Scientist: A glycine, the one residue without a side chain, sits in a loop at the site on our target, an OsmC family protein from Paenibacillaceae.

The target sequence is: MISVLWSNHSYTVNSDNTYEAPAGARQSPMDILCESLGMCIAVSLVRLMGDAGLDSNLLTVEVVPHKAHGGAPRVENMNVSVIFPGALSTEIKEKLLLQASRVCTIGNTLKRGSEITYEIKP

The starting antibody Fv, numbered sequentially along each chain, is: VH: EVQLVQSGAEVKKPGASVKVSCKASGYTFTDYYIHWVRQAPGQGLEWIGGINPKQGRTVYRRKFQGRVTMTADTSTSTVYMELSSLRSEDTAVYYCARVGEGLELDVWGQGTLVTVSS VL: DVQVTQSPSSLSASVGDRVTITCRSSQSPKVEILSLLLSWYLHKPGKAPQLLIYEASKRASGVPDRFSGSGSGTDFTLTISSLQPEDFATYYCMQNAYYNGTFGQGTKVEIK

The predicted pose of the binder on its target:
Amino acid sequence: MISVLWSNHSYTVNSDNTYEAPAGARQSPMDILCESLGMCIAVSLVRLMGDAGLDSNLLTVEVVPHKAHGGAPRVENMNVSVIFPGALSTEIKEKLLLQASRVCTIGNTLKRGSEITYEIKP
Amino acid sequence: EVQLVQSGAEVKKPGASVKVSCKASGYTFTDYYIHWVRQAPGQGLEWIGGINPKQGRTVYRRKFQGRVTMTADTSTSTVYMELSSLRSEDTAVYYCARVGEGLELDVWGQGTLVTVSS
Amino acid sequence: DVQVTQSPSSLSASVGDRVTITCRSSQSPKVEILSLLLSWYLHKPGKAPQLLIYEASKRASGVPDRFSGSGSGTDFTLTISSLQPEDFATYYCMQNAYYNGTFGQGTKVEIK
């Protein structure tokens, strides 16, 4: 699980270290993928909440990946959970999250996929 | 029952300060913001500012910036509003109100009359 | 700063009349969530204000069916379908946006 916390104008990222980092790396590729999505949603929510006059301090976004059971190695599902600061109605929370998901480049890219091309350099 | 109970009426001279208390009961104090609103005689409702009791973070209407201070005491579930450098036009009934989950002011205190006179 | 303008400033009506009050916010209509950040209040002298409508169109607990709210973007309406004697009061809308709460100037509903 990757957790992204927005507090005091700063983002903090934590991992439960489910996926071991390869030698010489600080994070596993899986953690980097989840962090990218979690950060993208968090940044989008902070902006939308600021535009609506809402206090976003202590907003938390959690991302849990689920690997495919069969077929090619891939992440089949990613679960994004959001903890909103303050007492907000479910309707407001749902509209904020929907709007954030619509503008999140990483989320849109993961949902639709990207074409990947390879080149070998001399 | 959710209630906000305010301190009693105050009479002050120009240049003084006033501190109004607002004691909350019947809900988890730190889960809800508190706003302050006033009404001067013959005038409409005027928003002053608000406080997040959990963090102590405040927001003030620009007109009051520099003259108003809001604080919260979680041990007594009480919010305070202090207005300094009082003028005669600050004579008003001051209300505290809880901010509901739709950002409405869902529960109001009974009001505190502050009179500023020579 | 958010500016909120109510119309009319006052009106005279009889018991049983339909009354409509409008509220216009200076907020941009492109911020969809702002259509949920408007509330309506009733205020009588010597009493605390009373919440009537929240999130633009939802009636607060205990508020009679004759009160309804509608609106989208920057334009909002409070309707009282059949005025009762207890409805003669001053009505306020309020918008939360950009770290501020802002009340309209009020609409006084008086008996004819």

How are its variants judged?

Colleague: Each is compared with the parent, the best design so far. Structures and binding changes alike come from a model's predictions of the interface, not from measurement.

Scientist: What do heavy-chain Q55Y and light-chain A97S do?

Colleague: Predicted affinity rises, and the pair becomes the parent. Heavy-chain Q55 hydrogen-bonds to target N57 and rests on L58, whereas tyrosine only grazes L58. Light-chain A97 brushes target A52 and G53, while serine settles against G53. Elsewhere, light-chain L37 gains contact with target I92, and heavy-chain Y33 loses its hydrogen bond to target D55. Closer packing may outweigh the lost bonds, but neither change can take sole credit.

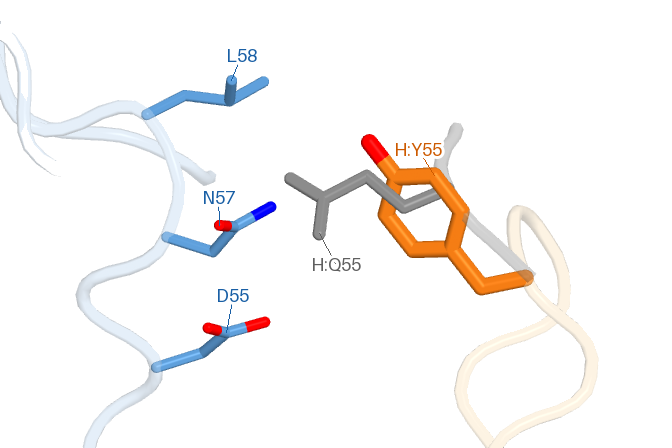
Heavy-chain Q55Y is shown near target D55, N57 and L58, with the old side chain gray, the new one orange and target residues blue. The close-ups each come from a single predicted structure, whose polar contacts are dashed; some don't hold up in repeat predictions, and the text doesn't count them.

Scientist: How about light-chain Y99K?

Colleague: It is predicted to bind far worse. The parent's tyrosine lies against target G53 and D55, and with lysine the model cannot place the antibody reliably. A positive charge might seem to suit the aspartate, but the ring's broad surface probably matters more.

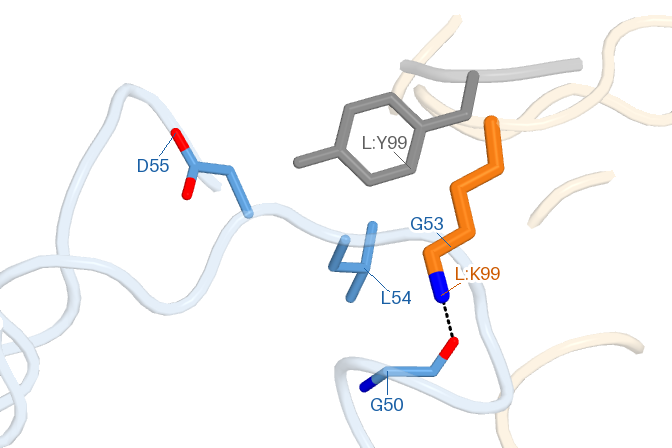
Light-chain Y99K is shown with target G50, G53, L54 and D55.

Scientist: And heavy-chain E101V with light-chain S97L?

Colleague: That pair is far inferior by the score. Heavy-chain E101 lies along target A87, L88 and S89, pairing backbones with S89, while light-chain S97 meets target G53. The variant has no dependable pose, so contacts cannot say which change is responsible.

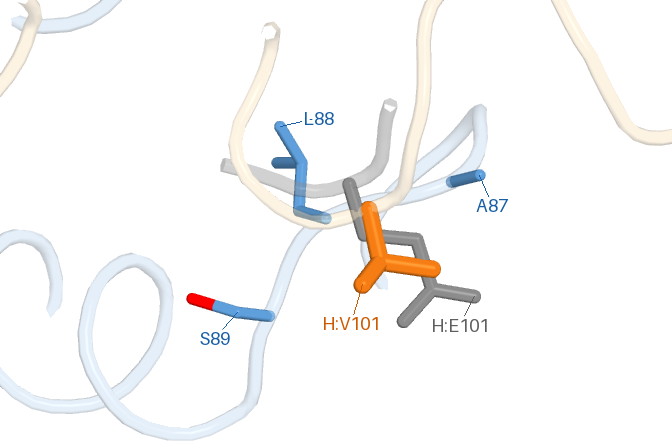
Heavy-chain E101V appears beside target A87, L88 and S89.

Scientist: What does light-chain S97Q do alone?

Colleague: Predicted affinity falls sharply. Serine fits against target G53, and glutamine yields no trustworthy complex. I infer that there is room only for a small residue, which would also fit the previous round's leucine.

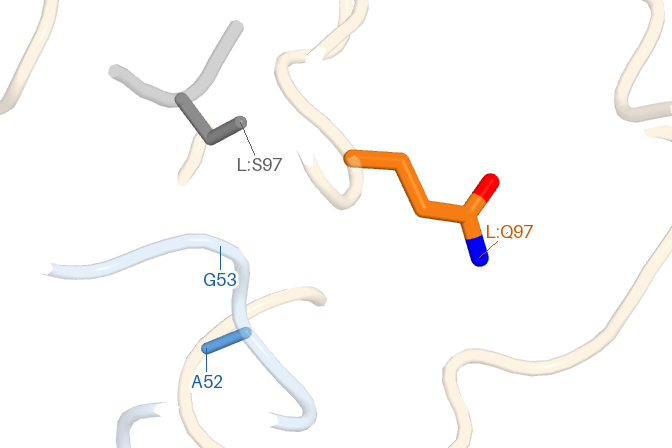
Light-chain S97Q, laid onto the parent's pose, is shown with target A52 and G53.

Scientist: Suppose light-chain E32P comes with light-chain Y99L?

Colleague: The antibody is much less likely to bind, by the model. In the parent, light-chain E32 hydrogen-bonds to target Q99, and light-chain Y99 covers target G53 and D55. The variant's placement is uncertain. Proline may distort its loop, and the aromatic ring is gone again, but this round cannot separate those effects.

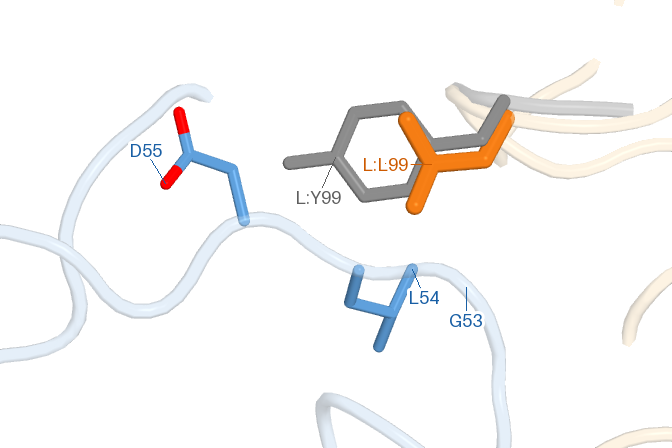
Light-chain Y99L is drawn with target G53, L54 and D55.

Scientist: What about heavy-chain L103G and light-chain Y98F?

Colleague: Together they are computed to be strongly unfavorable. Heavy-chain L103 touches target L54, while light-chain Y98 contacts target L54 and D55 and shares a backbone hydrogen bond with G53. No reliable arrangement emerges for the variant. Losing either the leucine's hydrophobic surface or the tyrosine's hydroxyl could contribute.

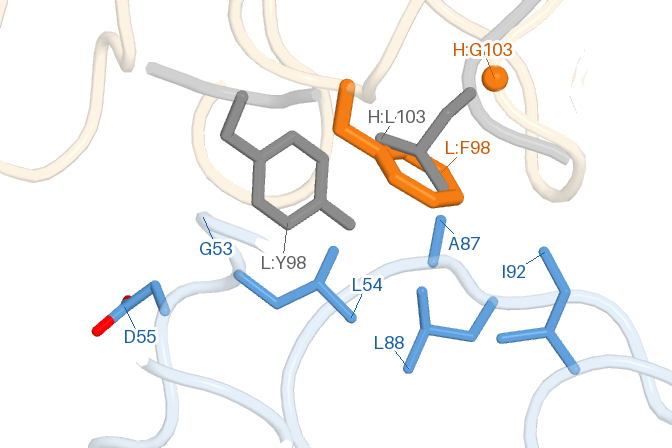
Light-chain Y98F and heavy-chain L103G appear among target G53, L54, D55, A87, L88 and I92.

Scientist: How do heavy-chain D31Y and light-chain I33V fare?

Colleague: They are predicted to bind better, and both carry forward. Heavy-chain residue 31 only skims target A87 either way. Light-chain I33 contacts target A52, I92, K95 and L96, and valine keeps just I92 and L96. Meanwhile, the backbones of light-chain K30 and E32 gain hydrogen bonds to target Q99, and that glutamate also packs against it. The smaller valine may let its loop settle onto the helix, though its effect is not isolated.

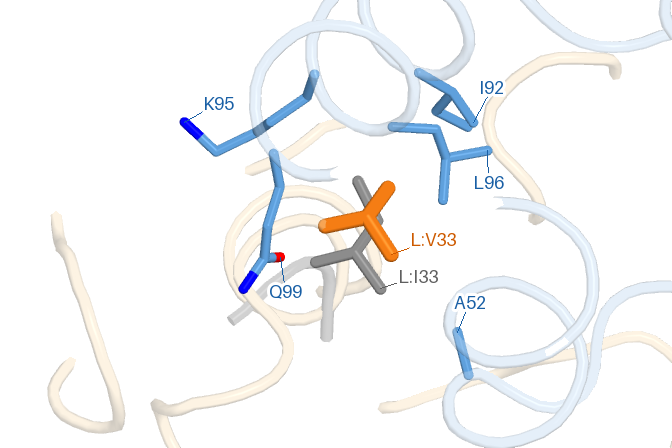
Light-chain I33V is shown with target A52, I92, K95, L96 and Q99.

Scientist: What happens with light-chain Y98R?

Colleague: Predicted affinity falls, so the parent stays. Arginine keeps the backbone bond to target G53 and the contact with L88, and adds a hydrogen bond to A87's backbone, but gives up packing on L54 and D55. Light-chain Y99 gains hydrogen bonds to target G53 and D55 and contact with L54. The contacts do not readily explain the decline, though a charge beside leucines may be costly.

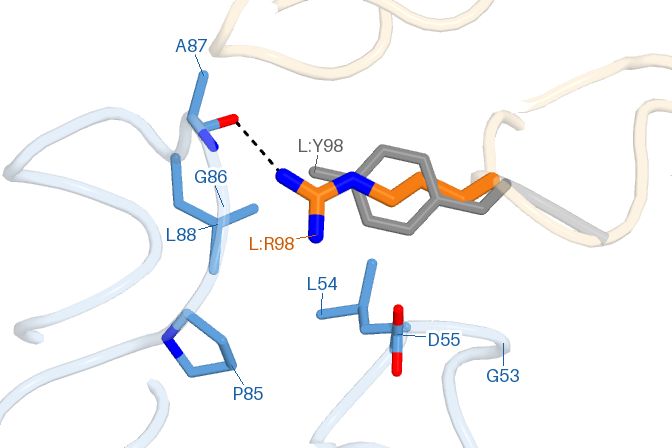
Light-chain Y98R appears with target G53, L54, D55, A87 and L88.

Scientist: And light-chain V31L with light-chain E32Y?

Colleague: By the score, that variant is greatly inferior. The leucine adds target A52 to valine's contact with D51. The tyrosine keeps the backbone bond to target Q99 and spreads over K95, L98, Q99 and R102, but a hydrogen bond replaces the salt bridge to R102. Heavy-chain Y33 and R57 gain polar contacts with target D55, while light-chain S97 loses packing on target G53, and light-chain Y98 on target L54 and L88. The added surface may not repay the lost charge pair and loosened loop.

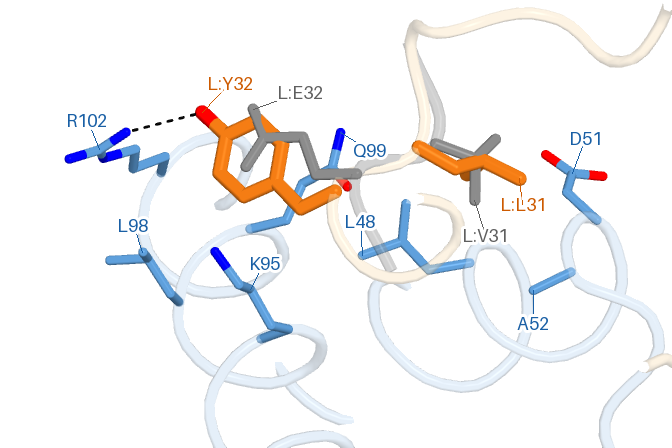
Light-chain E32Y and V31L are shown with target D51, A52, K95, L98, Q99 and R102.

Scientist: What does light-chain K58R give?

Colleague: Predicted binding is essentially unchanged, and the parent keeps lysine. Both residues form a salt bridge with target E91, so either positive side chain seems to serve.

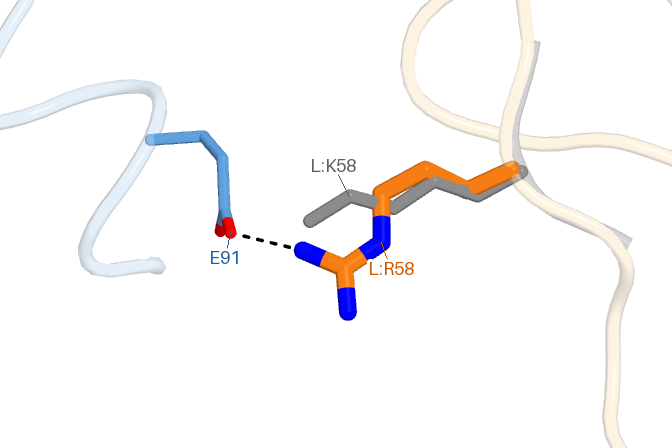
Light-chain K58R is drawn beside target E91.

Scientist: How about heavy-chain Y31F with light-chain S35R?

Colleague: The model makes binding far less likely. Heavy-chain Y31 only brushes target A87, as light-chain S35 does target K95, and the variant has no convincing placement. A bulky positive arginine near that lysine could be the trouble, but such faint contacts cannot settle it.

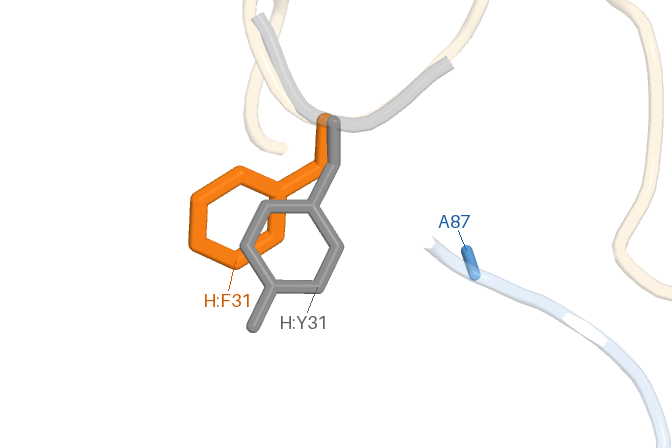
Heavy-chain Y31F, overlaid on the parent's pose, appears beside target A87.

Scientist: What follows from heavy-chain E101L and L103W?

Colleague: Predicted affinity drops steeply. The parent's glutamate runs along target A87, L88 and S89, and its leucine meets target L54. The new contacts are too uncertain to read. Tryptophan may be too large for the space, although the other change could share the blame.

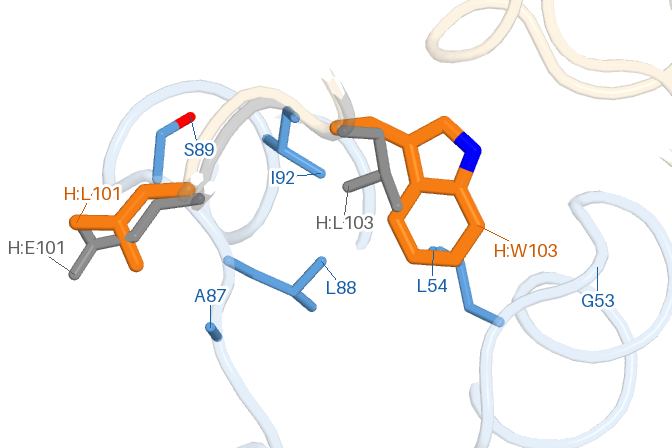
Heavy-chain E101L and L103W are shown with target G53, L54, A87, L88, S89 and I92.

Scientist: And light-chain Y98Q?

Colleague: It is superior by the score and becomes the parent. Glutamine retains the backbone bond to target G53 and the packing on L54, trading tyrosine's packing on D55 and L88 for a hydrogen bond to D55's backbone. Light-chain Y99 gains a backbone bond with target G53 and contact with L54, and heavy-chain Y33 regains its bond to target D55. Arginine brings similar gains next door, so the advantage plausibly lies in a neutral amide that can bond to this loop's main chain.

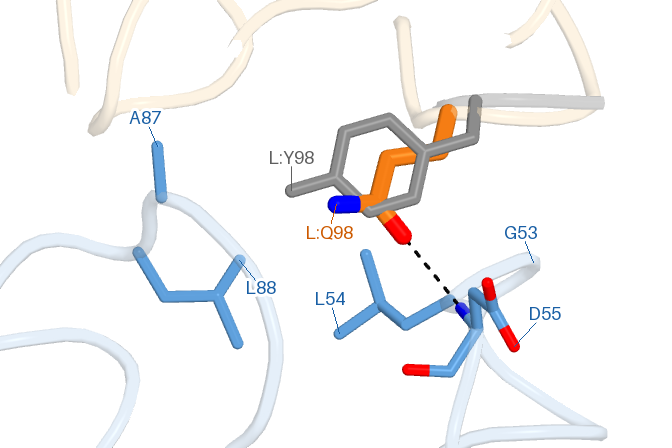
Light-chain Y98Q appears with target G53, L54, D55, A87 and L88.

Scientist: What about heavy-chain E101L with light-chain Q98M?

Colleague: The combination is computed to be unfavorable. Leucine preserves glutamate's contacts with target A87, L88 and S89, including the backbone bond. Methionine keeps the backbone bond to target G53 but loses the L54 packing and the bond to D55. Light-chain S97 also loses its packing on target G53, light-chain Y99 its bond to that glycine, and heavy-chain Y32 its contact with target A87. That suggests the missing amide matters, without clearing the leucine.

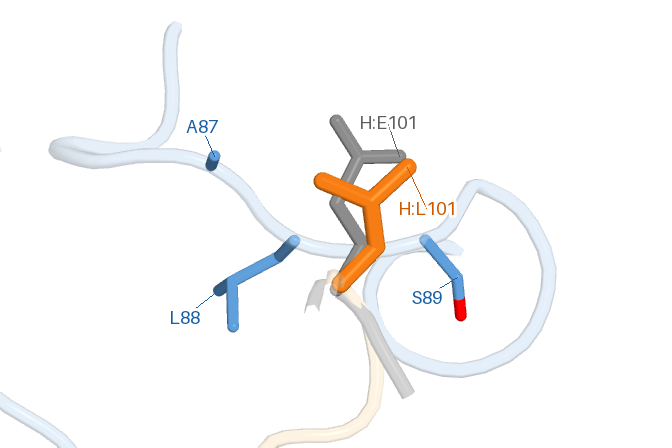
Heavy-chain E101L is drawn with target A87, L88 and S89.

Scientist: How do heavy-chain L103V and light-chain V33I compare with the parent?

Colleague: They are predicted to bind worse. The shortened heavy-chain residue keeps target L54 but no longer reaches I92. Isoleucine adds target K95 to I92 and L96, yet the backbone bonds from light-chain K30 and E32 to target Q99 disappear. Heavy-chain N52 gains a hydrogen bond to target D55. The bonds to Q99 arrive and leave with light-chain V33, which supports a role for its size, though both rounds include another change.

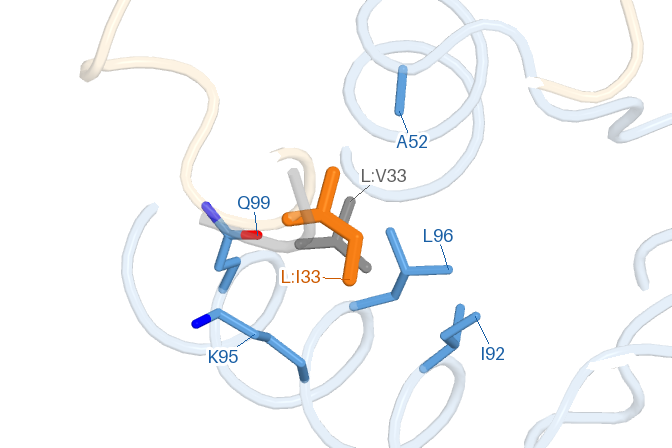
Light-chain V33I is shown with target A52, I92, K95, L96 and Q99.

Scientist: Which design is best overall?

Colleague: The one carrying heavy-chain D31Y and Q55Y with light-chain I33V, A97S and Y98Q. It is predicted to bind far better than the start, and its interface is modelled with confidence.

Its sequence is: VH: EVQLVQSGAEVKKPGASVKVSCKASGYTFTYYYIHWVRQAPGQGLEWIGGINPKYGRTVYRRKFQGRVTMTADTSTSTVYMELSSLRSEDTAVYYCARVGEGLELDVWGQGTLVTVSS VL: DVQVTQSPSSLSASVGDRVTITCRSSQSPKVEVLSLLLSWYLHKPGKAPQLLIYEASKRASGVPDRFSGSGSGTDFTLTISSLQPEDFATYYCMQNSQYNGTFGQGTKVEIK

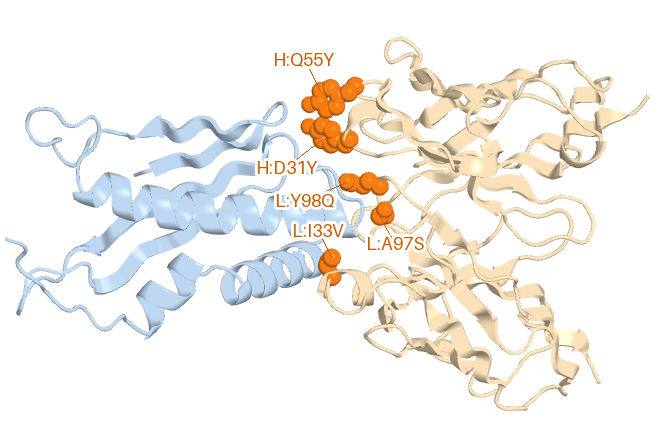
The whole final complex shows the target in pale blue and the binder in pale orange, with side chains that differ from the start as orange spheres.

Scientist: So what does this target want from a binder?

Colleague: The predictions favor a close backbone fit to the target's G53, L54 and D55 loop, using a small residue at light-chain 97, glutamine at 98 and tyrosine at 99. Against the target's helix, they favor compact, hydrophobic light-chain V33 on I92 and L96, acidic light-chain E32 opposite R102, and lysine or arginine at light-chain 58 opposite E91. Heavy-chain L103 spans target L54 and I92, and heavy-chain E101 pairs backbones with target S89, though neither is changed alone.

The clearest things to avoid are a long side chain at light-chain 97 and a positive charge at light-chain 98 or 99. Paired changes also caution against resizing heavy-chain L103 or replacing light-chain E32. Extra contact at one position does not ensure better predicted binding, especially when neighboring loops lose their fit.